# Substitutions in a minibinder against ApaG

The target was Protein ApaG from Myxococcota.

Target sequence: MVVSTAITQGIRVTVSTVYVPTQSSPTEHRYVFAYTVRIANEGTEPAQLRTRHWIITHGSGKVEEVRGPGVVGQQPSLKPGEHFEYTSGCVLETPRGTMRGTYQMHRPDGRVFDAEIASFTLAMPHSLN

Starting binder sequence: DDDDEPLDVVVEIIRNKKGKIIMIEGLPANVSIKKIVSIKKIIKIIPTIKENGITREVLIIRV

Predicted structure:
């Protein structure tokens, strides 16, 4: 299920999530979520994803930030009309939390901009009460 | 493709200041996070980058 979408300078970032009960352990305060990101170039110019920045907020209010090159070992170049999709895991200490962030995009002429990853909630199905 | 041949997978493990895993990138759908932390067949570890208390480890593993 898609839980967020945003578009920045023609780059659409769409996220869907799922709770992974087989890899989670509430008694150990481990709540695993898979998130799938689709990064689509809906604009007219090429762009290359170089780095990502994630901000993870646990249900406790604890905030963790992750910066690094690429996604899943890649720095995809997207021509107009192309997309890249990947799935990764996020481990929370609480049954719910949020994620948000940016992808640093580079144009062939050297311009740089951050494509928004709109905030989304990670929640174990019964934790919304 | 139900191929039994081993594949090398690049996995990034991201840990917080306390050493707890907070993100895993590149994880194949059927590979358990518990299995990652106890994997005996790590082929290569790319040097750890530590920034603002966050540790990145890049592993090449055989699954």
């Amino acid at each position: 299920m898609v839980v967020s979408t945003a578009i920045t300078q023609g780059i659409r970032v769409t996220v869907s999530t799922v709770y992974v009960p087989t890899q989670s352990s509430p008694t150990e305060h481990r709540y695993v979520f898979a998130y799938t990101v689709r990064i689509a170039n809906e604009g007219t110019e090429p762009a290359q994803l170089r780095t990502r920045h994630w901000i993870i907020t646990h249900g406790s209010g604890k905030v963790e930030e992750v910066r690094g090159p690429g996604v899943v070992g890649q720095q995809p170049s997207l021509k107009p009309g192309e997309h890249f999709e990947y799935t990764s895991g996020c481990v929370l200490e609480t049954p719910r939390g949020t994620m948000r962030g940016t992808y640093q995009m580079h144009r062939p002429d050297g311009r740089v901009f951050d494509a928004e990853i709109a905030s989304f909630t990670l929640a174990m199905p019964h934790s919304l009460n | 493709d139900d191929d039994d041949e081993p594949l090398d997978v690049v996995v990034e493990i991201i840990r917080n200041k306390k050493g707890k895993i907070i993100m895993i990138e590149g994880l194949p759908a059927n590979v358990s996070i518990k299995k990652i932390v106890s994997i005996k067949k790590i082929i290569k570890i790319i040097p750890t980058i530590k920034e603002n208390g966050i540790t990145r480890e890049v592993l090449i593993i055989r699954v």

All structures and effects on binding described here were computed, not measured.

## Step 1: p.Arg56Glu

The binder substitution p.Arg56Glu left predicted affinity about unchanged. In a binder loop, Arg56 had rested against target Pro69, close to the like charge of target Arg52. Glutamate formed a salt bridge with Arg52, but binder Ile33 lost its backbone hydrogen bond to target Gln23, perhaps offsetting the gain. The starting design remained the parent sequence, the best so far and the basis for the next step.

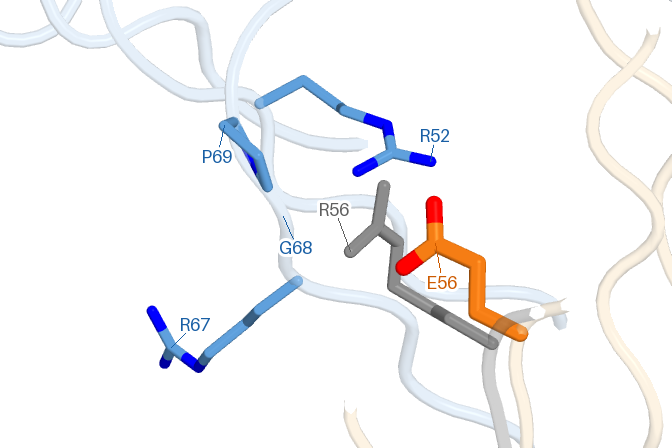
The p.Arg56Glu site, with the old side chain in gray, the new one in orange, and target residues including Arg52 and Pro69 in blue. The close-ups each come from a single predicted structure, whose polar contacts are dashed; the discussion ignores those that don't recur across predictions.

## Step 2: p.Pro47Lys

With p.Pro47Lys, computed binding went up, and the variant became the parent sequence. Neither residue made a steady target contact from this position in the binder's helix, so contacts did not explain the gain. Proline lacks the backbone amide hydrogen used in helical hydrogen bonding, and replacing it may have steadied the helix.

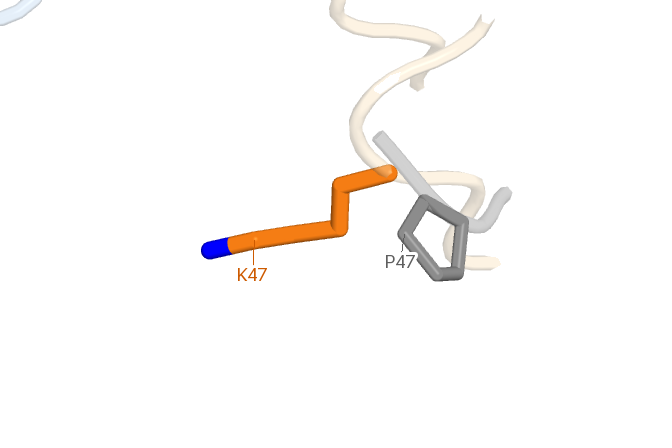
The p.Pro47Lys site, with no target residue near enough to draw.

## Step 3: p.Glu25Tyr

The p.Glu25Tyr variant underperformed in silico and was dropped. Glu25, on the binder's second strand, had formed a salt bridge with target Arg52. With tyrosine, the binder could not be placed reliably. The charge was gone and a bulky ring had arrived, but this step alone could not separate those effects.

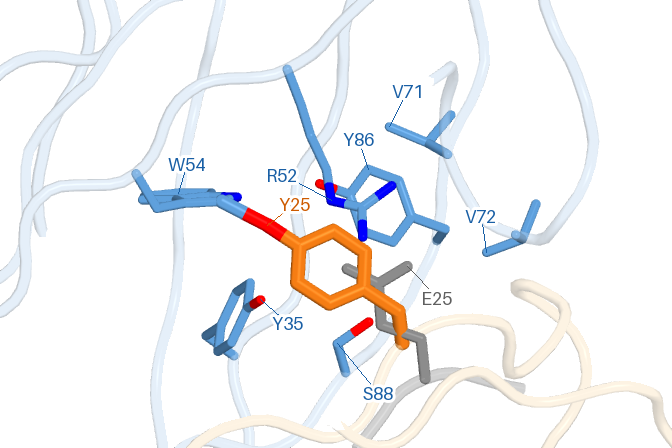
The p.Glu25Tyr site beside target Tyr35, Arg52, Val72 and Ser88.

## Step 4: p.Met23Leu

The calculation treated p.Met23Leu as tolerated, with no advantage over the parent sequence, which kept methionine. From the second strand, binder Met23 had nestled among target Tyr35, Trp54, Ile56 and Val66. Leucine retained these neighbors and also reached target Cys90. This hydrophobic patch apparently accepted either medium-sized aliphatic side chain.

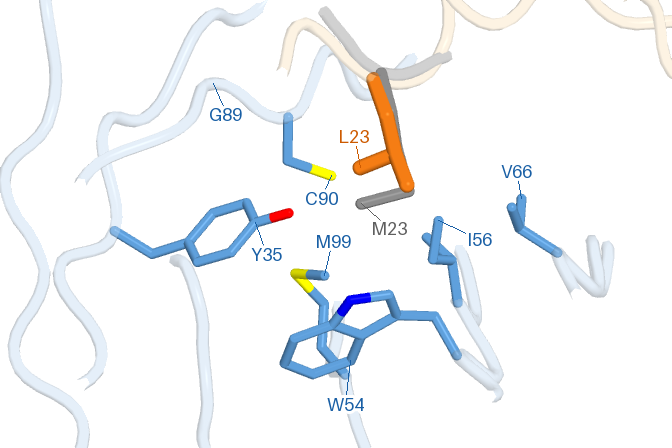
The p.Met23Leu site among target Tyr35, Trp54, Ile56, Val66 and Cys90.

## Step 5: p.Asn16Gly

The substitution p.Asn16Gly was expected to reduce affinity and was not kept. Binder Asn16, in a loop, had lain against target Glu64 and hydrogen-bonded to it. The glycine variant had no dependable modelled arrangement. Removing the amide would eliminate that bond, and glycine may also have loosened the loop.

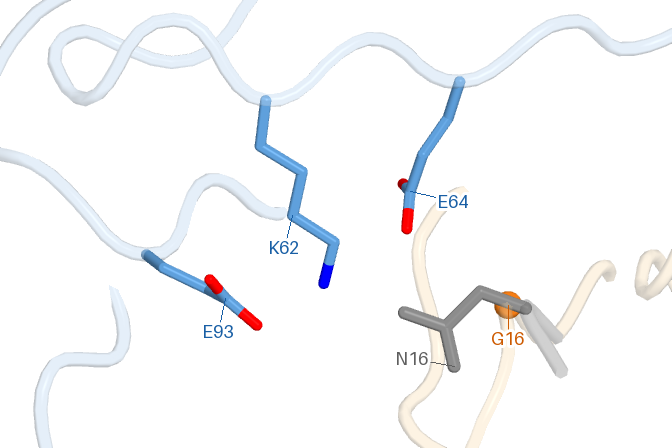
The p.Asn16Gly site near target Lys62, Glu64 and Glu93.

## Step 6: p.Glu12Gln

Computed binding held roughly level with p.Glu12Gln, so the parent sequence stood. On the binder's first strand, Glu12 had made a salt bridge with target Arg52, whereas glutamine only grazed target Arg52, Val72 and Gly73. In this background, a neutral polar residue of similar shape seemed an adequate replacement.

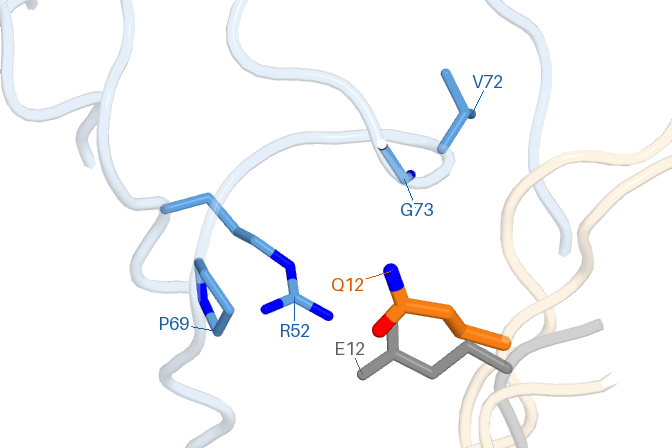
The p.Glu12Gln site with target Arg52, Val72 and Gly73.

## Step 7: p.Asn16Arg

The calculation strongly disfavored p.Asn16Arg, and it was discarded. Asparagine's hydrogen bond to target Glu64 gave way to a complex too uncertain to interpret. Although arginine might seem a natural partner for glutamate, its length may have been unsuitable for this binder loop.

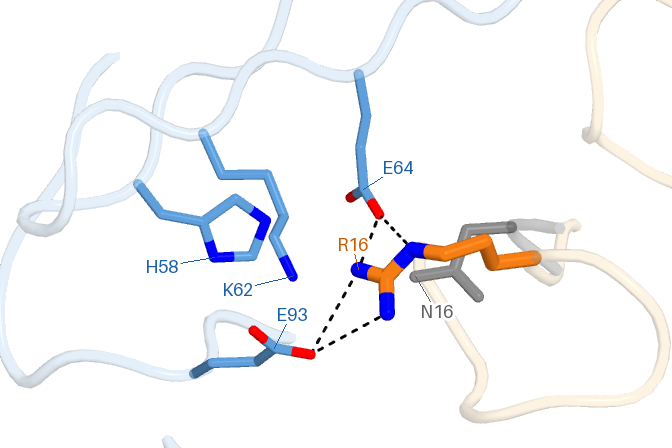
The p.Asn16Arg site near target His58, Lys62, Glu64 and Glu93.

## Step 8: p.Glu25Gly

The substitution p.Glu25Gly was predicted to be tolerated but brought no gain and was not adopted. The second-strand salt bridge to target Arg52 disappeared, and glycine merely brushed target Val72 and Ser88. Elsewhere, binder Ser38 gained a hydrogen bond to target Gln23, and binder Arg56 no longer sat near the like charge of Arg52. These changes may have compensated, but the result suggested that tyrosine's problem in step 3 had been bulk more than lost charge.

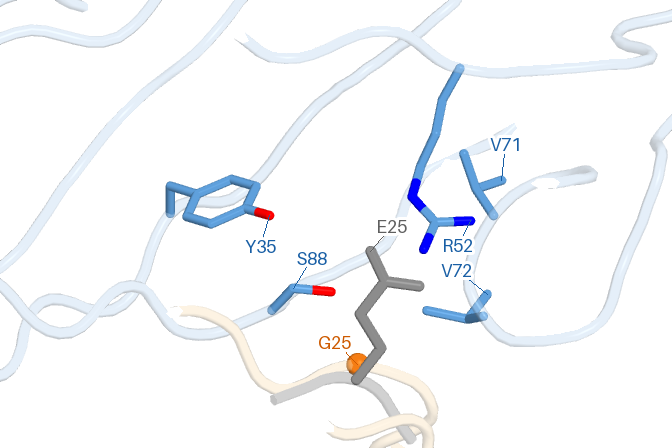
The p.Glu25Gly site beside target Arg52, Val72 and Ser88.

## Step 9: p.Lys50Phe

The p.Lys50Phe variant outperformed the parent sequence in silico and replaced it. Neither side chain touched the target consistently from this helix position. Elsewhere, binder Glu25 exchanged its salt bridge with target Arg52 for a hydrogen bond to target Ser88, and both Glu25 and binder Leu27 settled against target Val72. The benefit may therefore have been indirect.

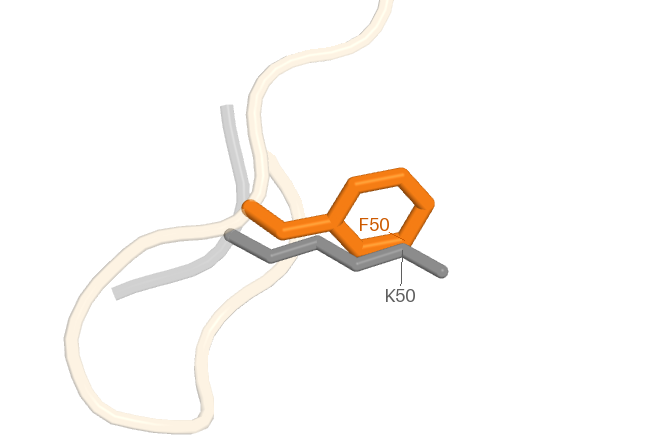
The p.Lys50Phe site, with no target residue within drawing range.

## Step 10: p.Ile24Ser

Computed binding went down sharply with p.Ile24Ser, which was rejected. Binder Ile24, on the second strand, had pressed against target Gly89 and shared a backbone hydrogen bond with it. The serine variant gave no trustworthy placement. Serine has the same backbone groups, so the loss probably reflected isoleucine's hydrophobic bulk and stronger preference for strands.

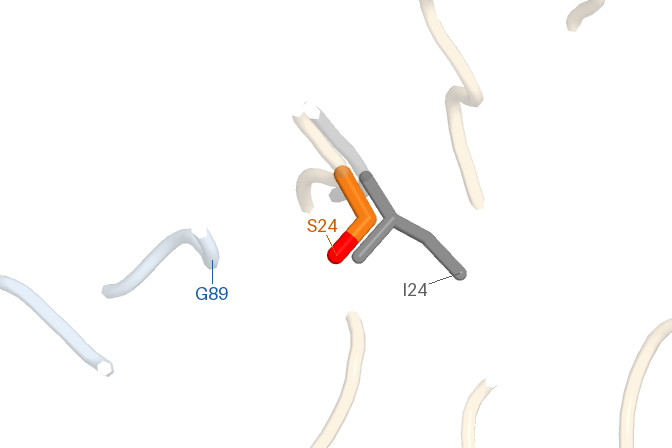
The p.Ile24Ser site next to target Gly89.

## Step 11: p.Ile22Met

The substitution p.Ile22Met was disfavored by the calculation, and isoleucine stayed. Both second-strand residues contacted target Glu64 and made a backbone hydrogen bond with target Val91. Farther away, binder Glu25 regained its salt bridge with target Arg52, binder Arg56 traded contact with target Pro69 for a hydrogen bond to the target Arg67 backbone, and binder Ile33 left target Gly89. These mixed changes offered no clear explanation.

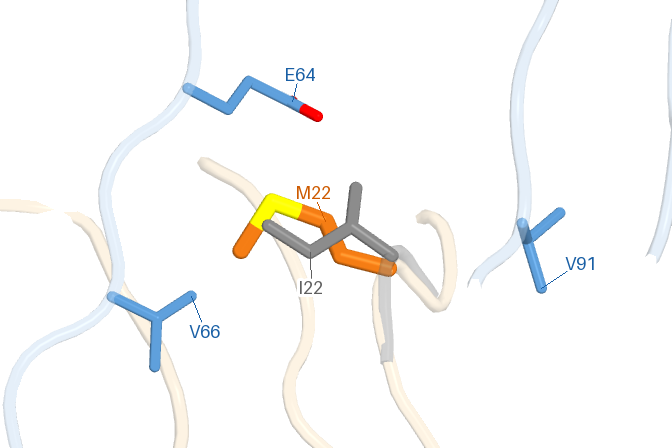
The p.Ile22Met site with target Glu64, Val66 and Val91.

## Step 12: p.Arg56Trp

Predicted to be damaging, p.Arg56Trp was set aside. Binder Arg56 had leaned on target Pro69, but with tryptophan the binding arrangement became uncertain. Since glutamate had been tolerated in an earlier background, the large, rigid ring seemed a likelier cause than the loss of positive charge from this loop.

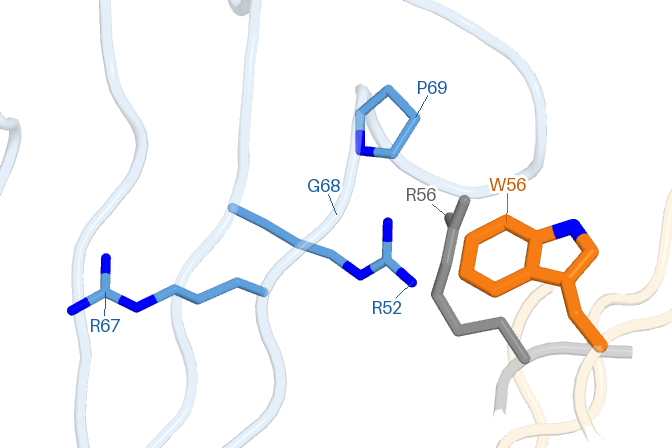
The p.Arg56Trp site near target Arg52, Arg67 and Pro69.

## Step 13: p.Asn16Tyr

The p.Asn16Tyr variant fell far below the parent sequence in silico and was dropped. No reliable model showed what replaced the hydrogen bond to target Glu64. Glycine, arginine and tyrosine had now all been disfavored, the larger residues most severely, suggesting that this binder loop needed a compact hydrogen-bonding side chain.

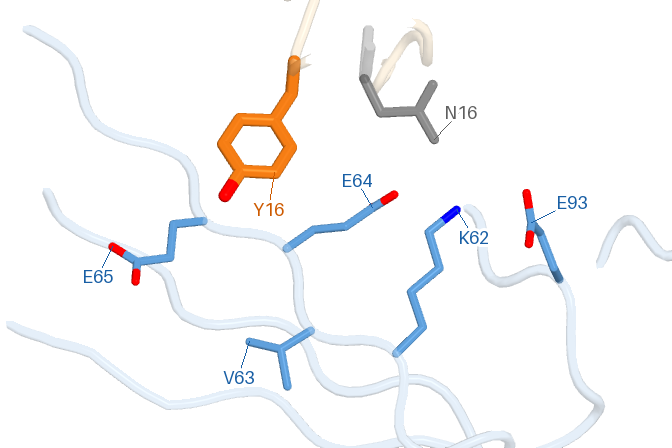
The p.Asn16Tyr site near target Lys62, Glu64, Glu65 and Glu93.

## Step 14: p.Val58Arg

The substitution p.Val58Arg was expected to enhance affinity greatly and entered the parent sequence. Valine on the binder's third strand had made no lasting target contact, whereas arginine reached target Val72. The binder shifted, bringing its Val10 and Glu12 onto Val72 and its Ile22 onto target Val66. Binder Glu25 gave up its contacts with Val72 and its hydrogen bond to target Ser88.

Arginine formed no salt bridge with the target. Its long side chain can also provide a packing surface, and this reach, together with the repositioning, plausibly produced the gain.

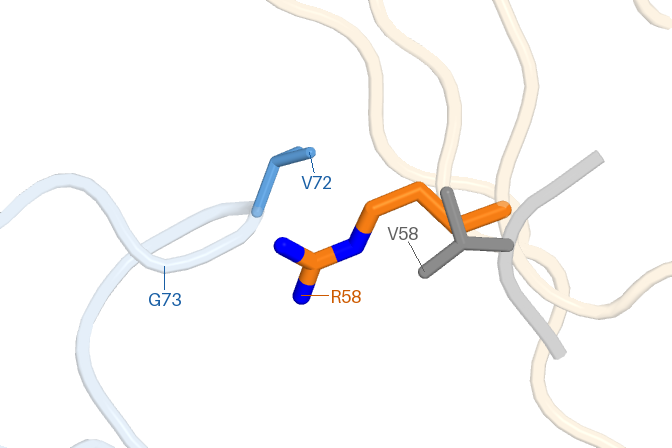
The p.Val58Arg site beside target Val72 and Gly73.

## Step 15: p.Glu12Ile

With p.Glu12Ile, computed binding went down steeply, so glutamate was retained. Isoleucine still touched target Val72 from the first strand but lost the salt bridge to target Arg52. The binder moved, and despite some new contacts, its Val10, Met23 and Leu27 parted from target Val72, Val66 and Val71, respectively. Glutamine's earlier tolerance suggested that polarity or shape mattered, although the charge may have become more important after step 14.

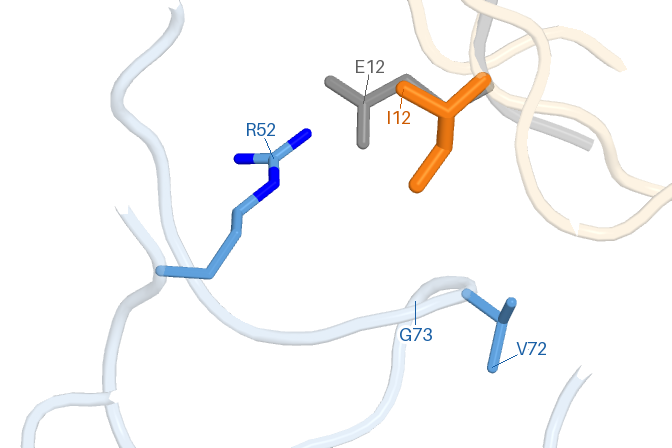
The p.Glu12Ile site with target Arg52, Val72 and Gly73.

## Step 16: p.Met23Phe

The p.Met23Phe variant underperformed in silico and went no further. Phenylalanine kept methionine's contacts with target Tyr35, Trp54, Ile56 and Val66 and added target Cys90 and Met99, while binder Phe50 lost touch with target Gln23. Unlike leucine, the ring may have been too bulky to fit without disturbing other parts of the interface. Extra contacts did not guarantee better predicted binding.

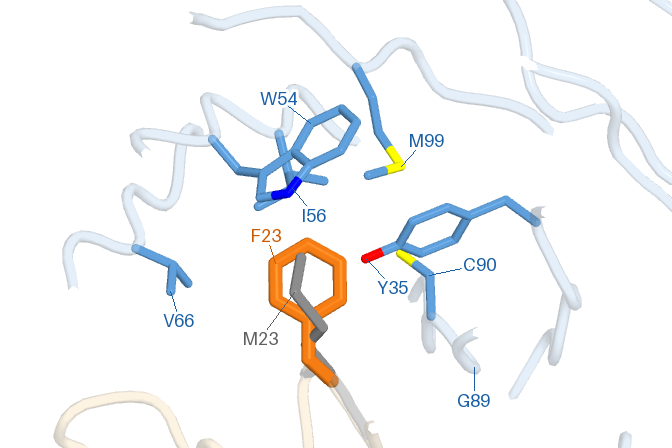
The p.Met23Phe site among target Tyr35, Trp54, Cys90 and Met99.

## Step 17: p.Ile14Ser

The calculation was essentially indifferent to p.Ile14Ser, and the parent sequence was unchanged. Both residues contacted target Val66 from the binder's first strand. Hydrophobic bulk seemed dispensable here, in contrast to the same exchange at binder position 24.

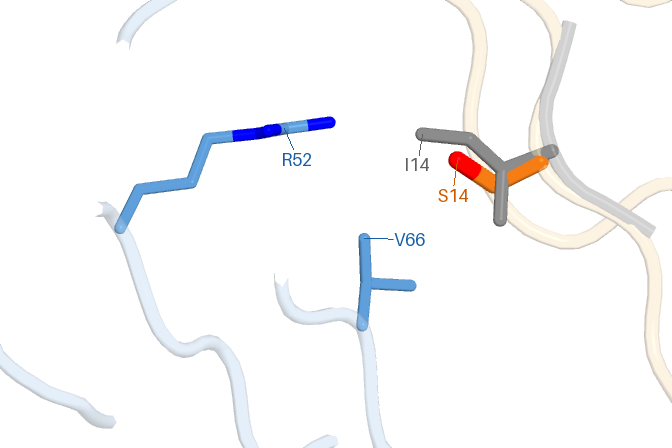
The p.Ile14Ser site near target Arg52 and Val66.

## Step 18: p.Phe50Pro

The substitution p.Phe50Pro was predicted to be severely damaging and was rejected. In the parent sequence, binder Phe50 by now lay against target Gln23, Arg30 and Val32. Proline held none of these contacts, and the binder shifted, pulling its Val10 and Glu12 off target Val72. A new salt bridge from binder Lys20 to target Glu93 did not make up the difference. Both the missing ring and a distorted helix could have contributed.

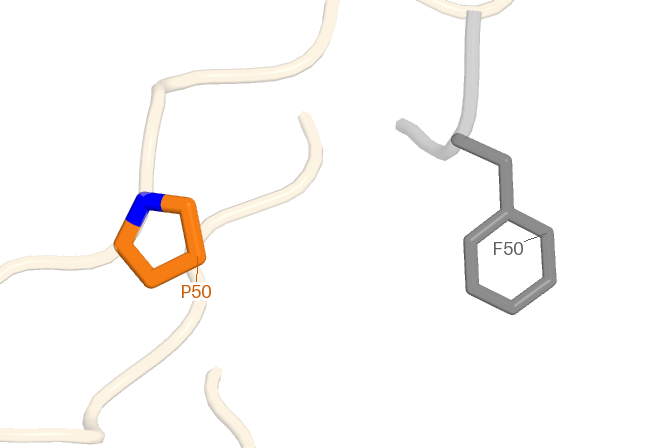
The p.Phe50Pro site, with the old binder overlaid on the new pose and no target residue close enough to show.

## Step 19: p.Ile46Val

The substitution p.Ile46Val was expected to reduce affinity greatly and was not carried forward. From the helix, binder Ile46 had reached target Gln23 and Val32, while valine, one carbon smaller, made no steady contact. The binder moved, its Val10 and Glu12 leaving target Val72, its Ile22 leaving target Val66, and its Lys18 approaching the like charge of target Lys62. Isoleucine's extra reach may have helped hold the whole orientation.

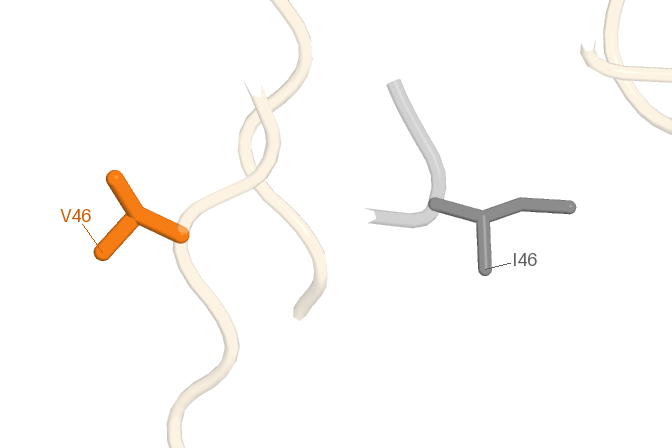
The p.Ile46Val site, with the old binder superimposed on the new pose and no target residue near enough to draw.

## The resulting design

The best design combined p.Pro47Lys, p.Lys50Phe and p.Val58Arg. It far outperformed the starting design in silico, and its interface was predicted with confidence. Binder Lys47 and Phe50, neither in steady contact when introduced, both touched target Gln23 in this model.

Final binder sequence: DDDDEPLDVVVEIIRNKKGKIIMIEGLPANVSIKKIVSIKKIIKIIKTIFENGITRERLIIRV

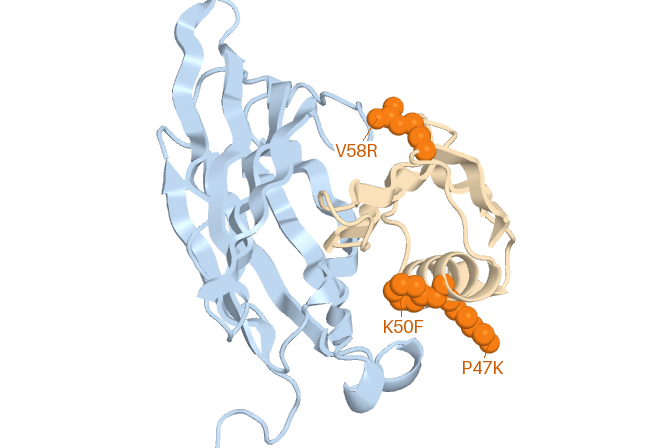
The whole final complex, with the target in pale blue, the binder in pale orange and side chains that differ from the start as orange spheres.

## What ApaG wants from a binder

The predictions favored a binder strand paired through its backbone with target Gly89 and Val91, with isoleucine preferred over methionine at binder position 22 and over serine at 24. Between them, methionine or leucine at 23 suited the hydrophobic patch of target Tyr35, Trp54, Ile56 and Val66. They also favored a long side chain, arginine, at binder position 58, joining binder Val10, Glu12 and Leu27 around target Val72. On the helix, the large hydrophobic Ile46 and Phe50 covered target Gln23 and Val32.

Among polar contacts, the calculations preferred a compact asparagine at binder position 16 facing target Glu64. Binder Glu12 and Glu25 both paired with target Arg52 in the final model, although each charge had been dispensable in an earlier background. The changes to avoid, according to the predictions, were aromatic rings at binder positions 16, 23, 25 and 56, glycine or arginine at 16, isoleucine at 12, a shorter side chain at 46, and proline in the helix.